The target is a G3E-family GTPase from Gemmiger formicilis, possibly a single domain of it.

Target sequence: MFTSWGHETAHKYSHDELESILTTLDSGEYGAVLRAKGIVDGGDTWYEFDMVPGEHEIRTCGPDVTGKVCVIGSQLKEHEVEELFHA

Starting nanobody, numbered sequentially rather than by an antibody scheme: QVQLQESGGGLVQPGGSLRLSCAASGSLFEDDIMGWYRQAPGKQREQVATIFGTGITEYADSVKGRFTISRDNAKNTVYLQMNSLKPEDTAVYYCNAKRYDLNEGQTESWGQGTQVTVSS

In silico complex, binder last:
Amino acid sequence: MFTSWGHETAHKYSHDELESILTTLDSGEYGAVLRAKGIVDGGDTWYEFDMVPGEHEIRTCGPDVTGKVCVIGSQLKEHEVEELFHA
Amino acid sequence: QVQLQESGGGLVQPGGSLRLSCAASGSLFEDDIMGWYRQAPGKQREQVATIFGTGITEYADSVKGRFTISRDNAKNTVYLQMNSLKPEDTAVYYCNAKRYDLNEGQTESWGQGTQVTVSS
């Protein structure tokens, strides 16, 4: 069954950390991920990311009030996804 | 919040076919999860089929090979083609939409349901 997990986050993510997180989600280790997206605080800048199976993109963007992340997939291990994002 | 309206239910003989439609108010987003669920009297509502975005689908084992979910984003409509119908498929069929908005969070919408009855 397809579900979504979403969370606000105050964690600050480096570009390398986001690359690692999205690559891990794409591996299938935490469920069959169909999409991940978010806008997060990166410290010196903010990042917007989008991921679908086999590809992802991370872009700089303007700030928001808080970081927000969402993962859409099947049989998601939601607690482990939450820990992966440090949310 | 999207509003959903089902149609296409009815009475059909075993082995017959029906096509259910679910019209959504407003635009369907690519990452909306659309689905069909069913509930027979005295049973829990169960997933029948779901479709994500541009066409990735899941089916309950009991309907694989007989039912096909599809989605027409231009018409904001989801379909369930039901072939080789069996008496066990008798239920109220509900359309469902799940959406996660980064600003507004998780929302879920249900239609009112359409009755499918498979009987001789």

All structures and binding outcomes here are computed predictions, untested by experiment.

Once the binder takes F52S in CDR2, it is predicted to bind more loosely than the starting design, our initial baseline. Phe52 lies against target Phe2, Leu34, Arg35 and Ile72, whereas the serine mutant cannot be placed reliably. A small polar side chain probably leaves this largely hydrophobic patch uncovered. Phe52 stays.

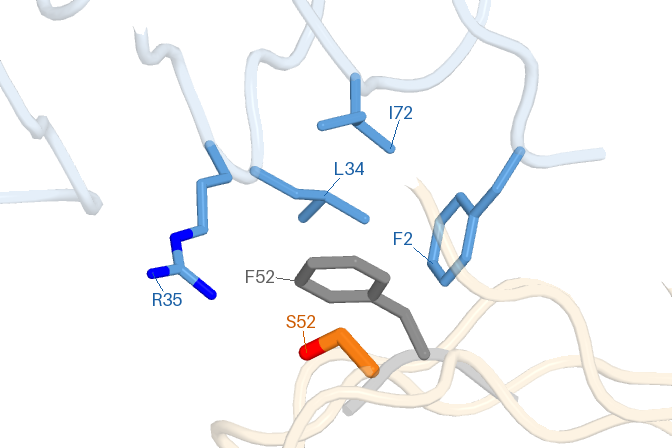
F52S, with the old side chain gray, the new one orange, and target Phe2, Leu34, Arg35 and Ile72 blue. These views use one predicted model apiece and draw its polar contacts as dashes; a bond that most other predictions lack is treated as absent in the text.

The next mutant pairs T50A in CDR2 with N103Y in CDR3: predicted binding improves. Ala50 touches target Phe2, as threonine does. Asn103 hydrogen-bonds to target Lys68, while the larger Tyr103 hydrogen-bonds to target Asp64 and rests against both residues. That added surface may help, but neither mutation is tested alone. Both enter the baseline.

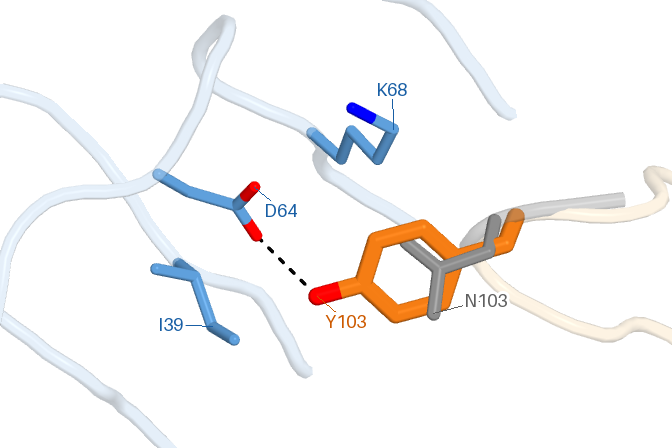
N103Y beside target Ile39, Asp64 and Lys68.

In modelled binding, L102Q with Y103M in CDR3 makes the binder inferior to the baseline. Leu102 contacts target Lys37, Gly38, Lys68 and Val69, but polar Gln102 keeps only Lys68. Met103 finds no lasting partner, and binder Tyr100 loses target Ser4. The loop appears to loosen its hold, and the pair is dropped.

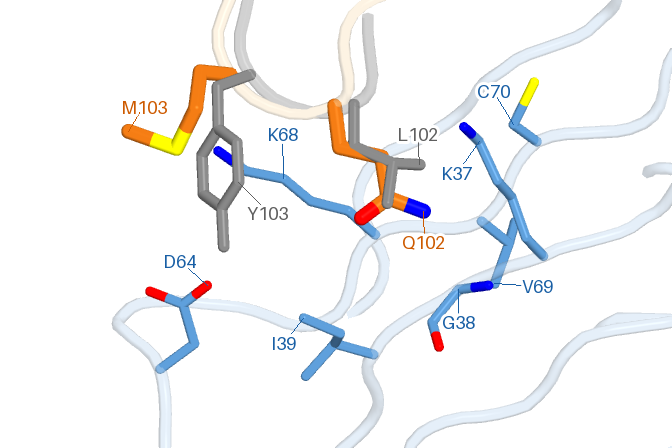
L102Q and Y103M near target Lys37, Gly38, Asp64, Lys68 and Val69.

With Y100L in CDR3, the binder is expected to bind about as before. Tyr100 covers target strand residues Ser4, Gly6 and Cys70, and leucine retains Ser4 and Cys70. An aromatic ring therefore seems dispensable here, though the baseline keeps Tyr100.

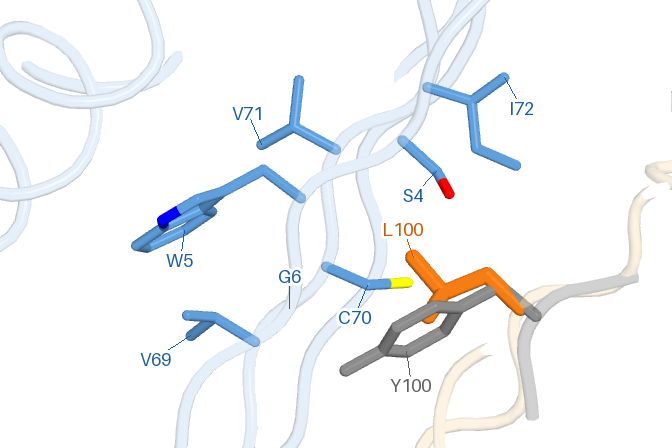
Y100L among target Ser4, Gly6, Cys70 and Ile72.

Consider F52L in CDR2: predicted binding worsens. Leucine still meets target Phe2 and Leu34 but no longer reaches Arg35 or Ile72. In this background, the smaller side chain may cover too little of the patch, so Phe52 is retained.

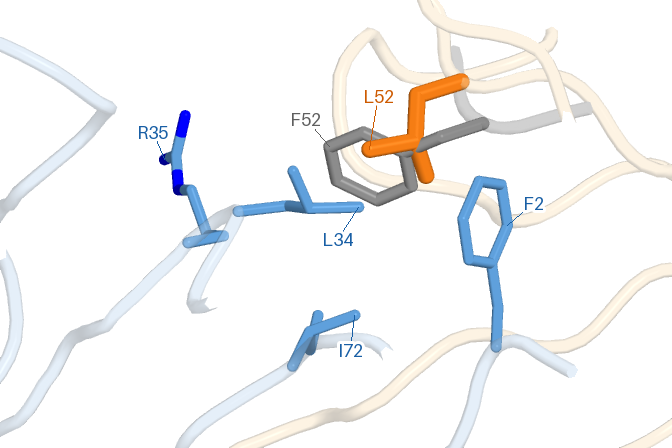
F52L facing target Phe2, Leu34, Arg35 and Ile72.

For computed binding, A50G in CDR2 puts the mutant on par with the baseline. Alanine's methyl group sits against target Phe2, while glycine only grazes target Met1 and Phe2. That small contact apparently contributes little. Ala50 remains.

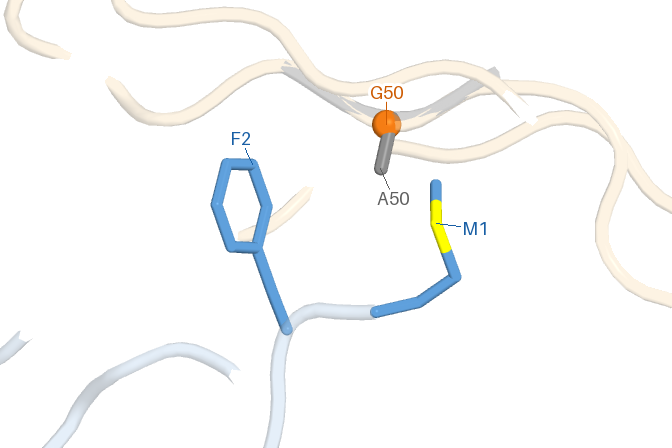
A50G next to target Met1 and Phe2.

When I56A and E58D are made together in CDR2, predicted binding is about unchanged. Ala56 preserves isoleucine's contact with target Leu34. Glu58 lies along target Met1 and Phe2, hydrogen-bonding to their backbone and to target Ser74. The shorter Asp58 keeps the Met1 bond and touches Phe2, suggesting that a carboxylate can serve even with less reach. Neither mutation is carried forward.

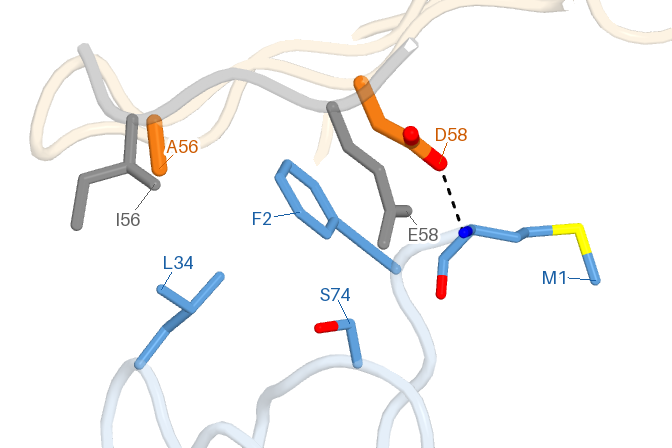
I56A and E58D with target Met1, Phe2, Leu34 and Ser74.

Now take M34L in CDR1: predicted binding holds. Neither side chain at binder position 34 engages the target consistently, and binder Asp31 loses its contact with target Ile72 at no evident cost. The baseline keeps Met34.

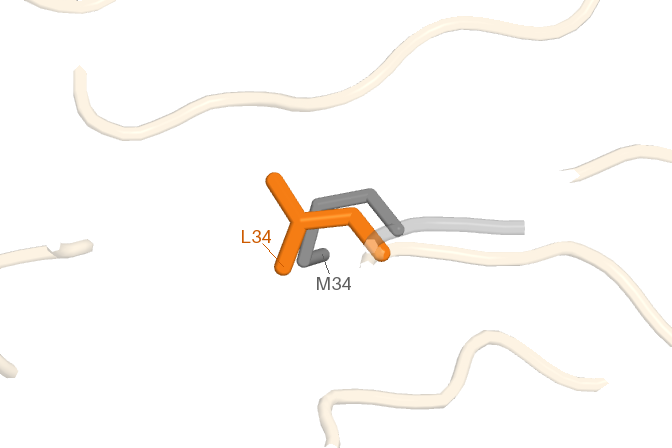
M34L in the binder, with no target residue near enough to draw.

In predicted binding, E58T in CDR2 with Y103Q in CDR3 falls below the baseline. The mutations remove the carboxylate that bonds to target Met1, Phe2 and Ser74, and the ring beside target Asp64 and Lys68. No dependable arrangement of the complex emerges, so the cost cannot be assigned to either. Both are discarded.

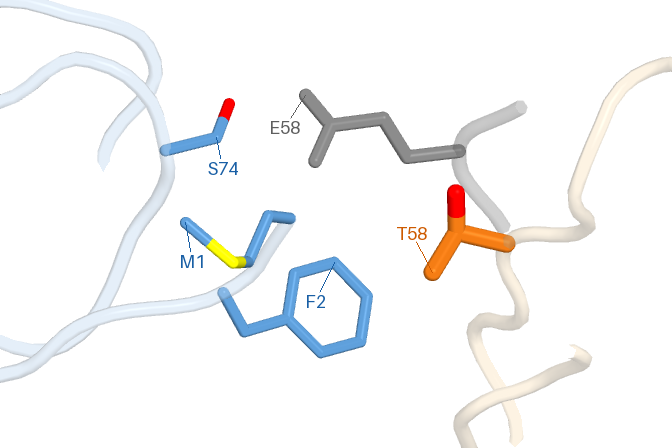
E58T near target Met1, Phe2 and Ser74.

Once T57I is introduced in CDR2, the binder is expected to hold the target much as before. Threonine and isoleucine both merely brush target Phe2, so the more hydrophobic side chain finds nothing new to cover. Thr57 stays.

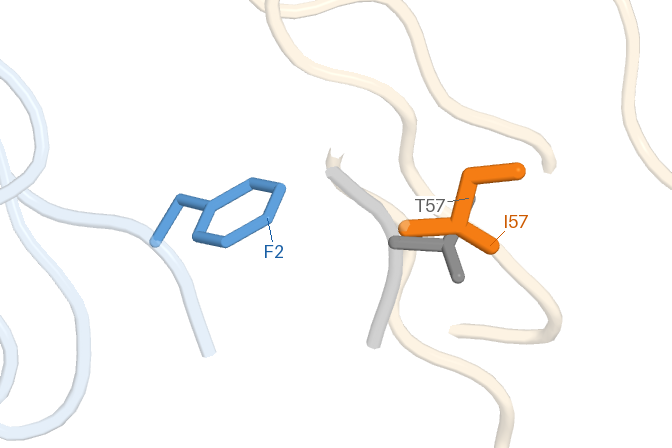
T57I beside target Phe2.

The next mutation is Y103R in CDR3: computed binding holds. Arginine replaces tyrosine's hydrogen bond and packing around target Asp64 and Lys68 with a salt bridge to Asp64, while binder Tyr100 loses target Ser4. The charge pair plausibly offsets the lost packing. Tyr103 is kept.

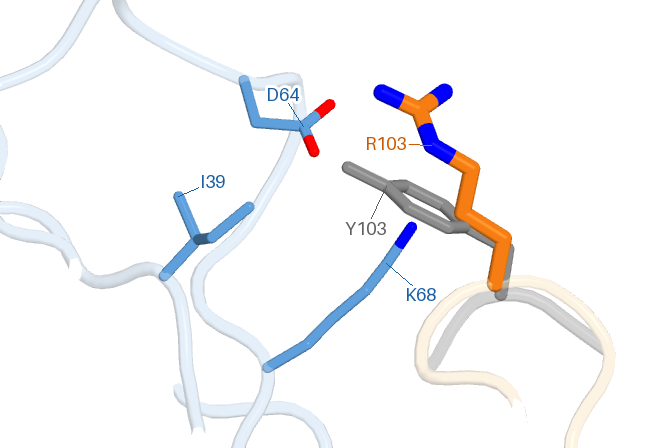
Y103R with target Ile39, Asp64 and Lys68.

As for Y100K with Y103F in CDR3, the mutant is predicted to bind less well than the baseline. Lys100 retains target Ser4 and Cys70 but loses Gly6. Phe103, lacking the hydroxyl, leaves target Asp64 and Lys68 for Ile39. Either a charge on an uncharged surface or the lost hydrogen bond could be responsible, and the pair is rejected.

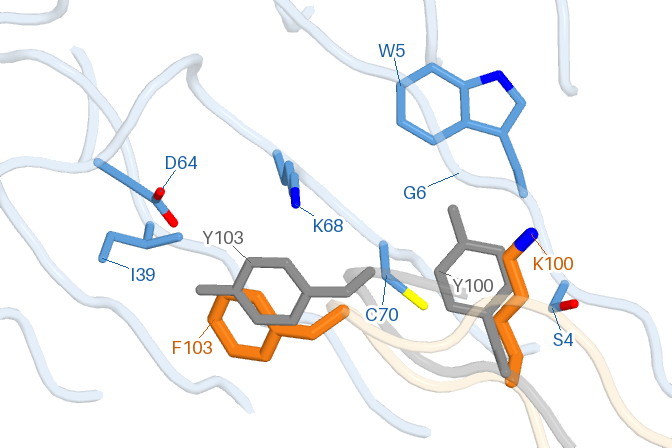
Y100K and Y103F among target Ser4, Gly6, Ile39, Asp64, Lys68 and Cys70.

With Y100P in CDR3, the binder is predicted to bind more tightly. Proline keeps target Ser4 and Cys70 and exchanges Gly6 for Ile72. Its neighbours shift too: binder Leu102 leaves target Lys37 and Gly38 for His7 and Glu8, and binder Tyr103 gains a hydrogen bond to Glu8. Farther away, binder Glu58 loses its bond to target Ser74. Proline restricts the backbone, which may settle the loop along the target strand. Pro100 joins the baseline.

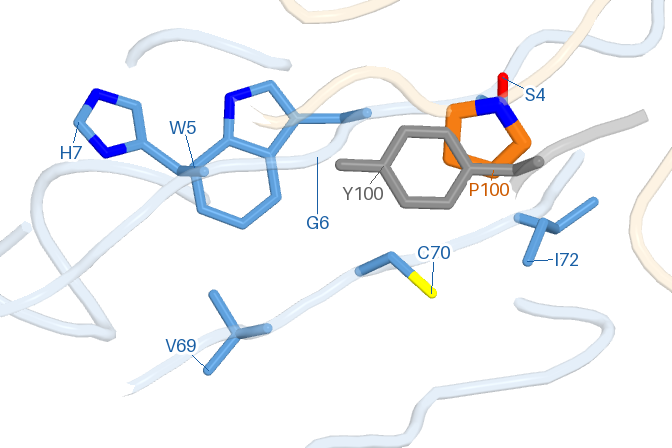
Y100P against target Ser4, Gly6, His7, Cys70 and Ile72.

Turn to E58M in CDR2: predicted binding worsens sharply. Glu58 accepts hydrogen bonds from the backbone of target Met1 and Phe2, and the methionine mutant has no trustworthy placement. Since the side chains are similar in size, the missing carboxylate is the likely cause. Glu58 stays.

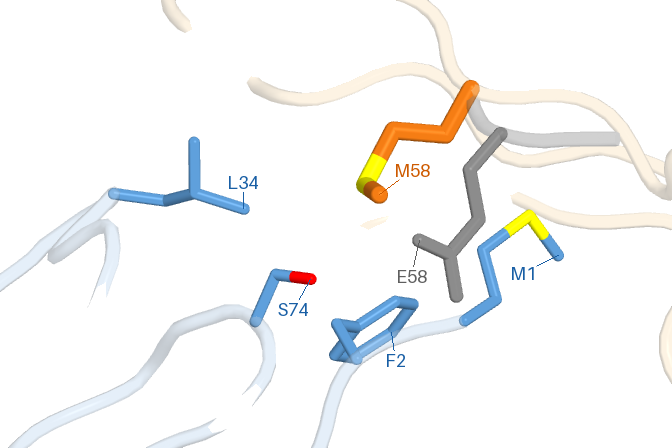
E58M near target Met1, Phe2, Leu34 and Ser74.

In modelled binding, T57M in CDR2 makes the binder superior to the baseline. Like threonine, Met57 only skims target Phe2, so its own contacts do not explain the gain. Neighbouring binder Ile56 now reaches Phe2, which suggests an indirect effect. Met57 is carried forward.

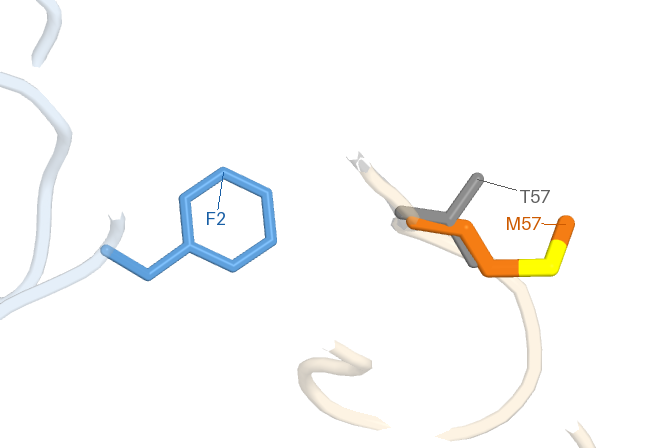
T57M alongside target Phe2.

Once K98G and P100Y are made in CDR3, the binder is predicted to bind far more loosely. Lys98 hydrogen-bonds to the backbone of target Phe2, whereas glycine makes no stable contact. Tyr100 trades target Ile72 for Gly6, and binder Leu102 slips from target His7 toward Gly38 and Val69. Losing both a backbone bond and proline's rigidity may unsettle the loop, though their shares are unknown. The baseline stands.

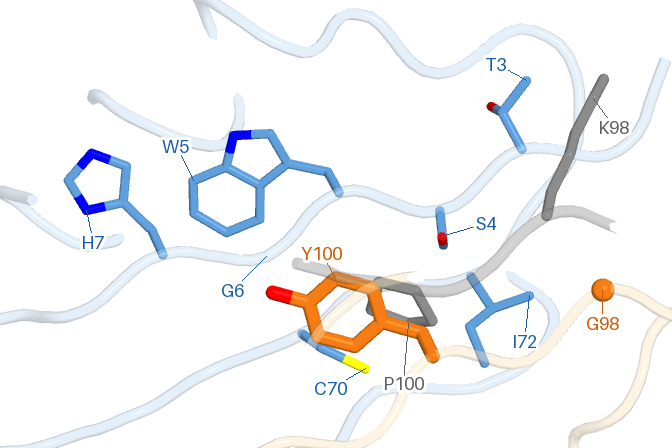
K98G and P100Y with target Thr3, Ser4, Gly6, His7, Cys70 and Ile72.

Now combine F52L in CDR2 with Y103T in CDR3: predicted binding improves. Leu52 gives up target Arg35 but holds Phe2, Leu34 and, this time, Ile72. Thr103 loses tyrosine's contacts with target Glu8, while binder Ile33 gains target Ser4. The binder also loses Asp31's salt bridge to target Arg35, Ile56's contact with target Phe2 and Glu58's bond to target Met1, so the contacts do not readily explain the gain. F52L alone is unfavorable in the earlier baseline, implying that its partner mutation or the changed background matters. Both mutations are kept.

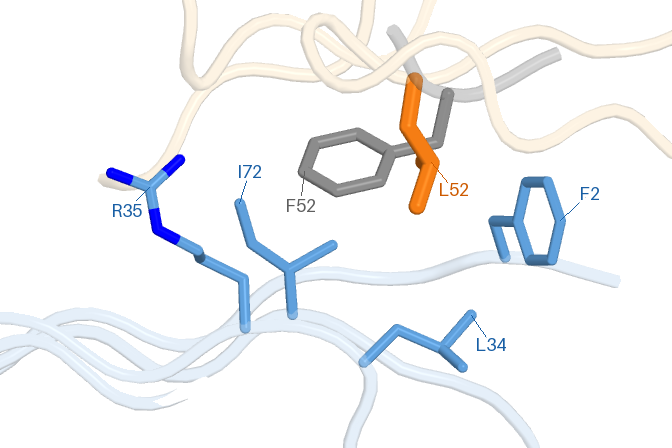
F52L amid target Phe2, Leu34, Arg35 and Ile72.

The best design overall thus carries T50A, F52L, T57M, Y100P and N103T relative to the start. It is predicted to bind far better, with a confidently modelled interface.

Final sequence: QVQLQESGGGLVQPGGSLRLSCAASGSLFEDDIMGWYRQAPGKQREQVAAILGTGIMEYADSVKGRFTISRDNAKNTVYLQMNSLKPEDTAVYYCNAKRPDLTEGQTESWGQGTQVTVSS

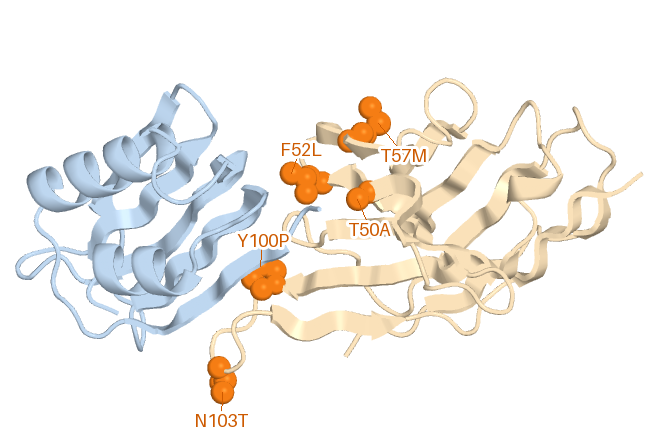
The final complex, with the target pale blue, the binder pale orange and side chains that differ from the start as orange spheres.

The predictions favor a binder that grips the target's N-terminal backbone and covers the hydrophobic surface around target Phe2, Leu34 and Ile72. Binder Glu58 and Lys98 hydrogen-bond to the backbone of target Phe2, while binder Gly105 and Gln106 bond to target Gly6 and Ser4. Binder Ile33, Ala50, Leu52 and Ile56 supply the hydrophobic cover, flanked by salt bridges from binder Glu30 and Asp31 to target Arg35 and Lys37.

On the binder, the favored choices are a carboxylate at 58, a sizeable hydrophobic residue at 52, methionine at 57, and proline at 100 with leucine at 102. Position 103 accepts different residues depending on context, and 50 and 56 tolerate smaller ones. The predictions argue against serine at 52, against removing the acid at 58, and against losing Lys98 and Pro100 together. Lysine at 100 and glutamine at 102 are also suspect, although each appears only alongside another mutation.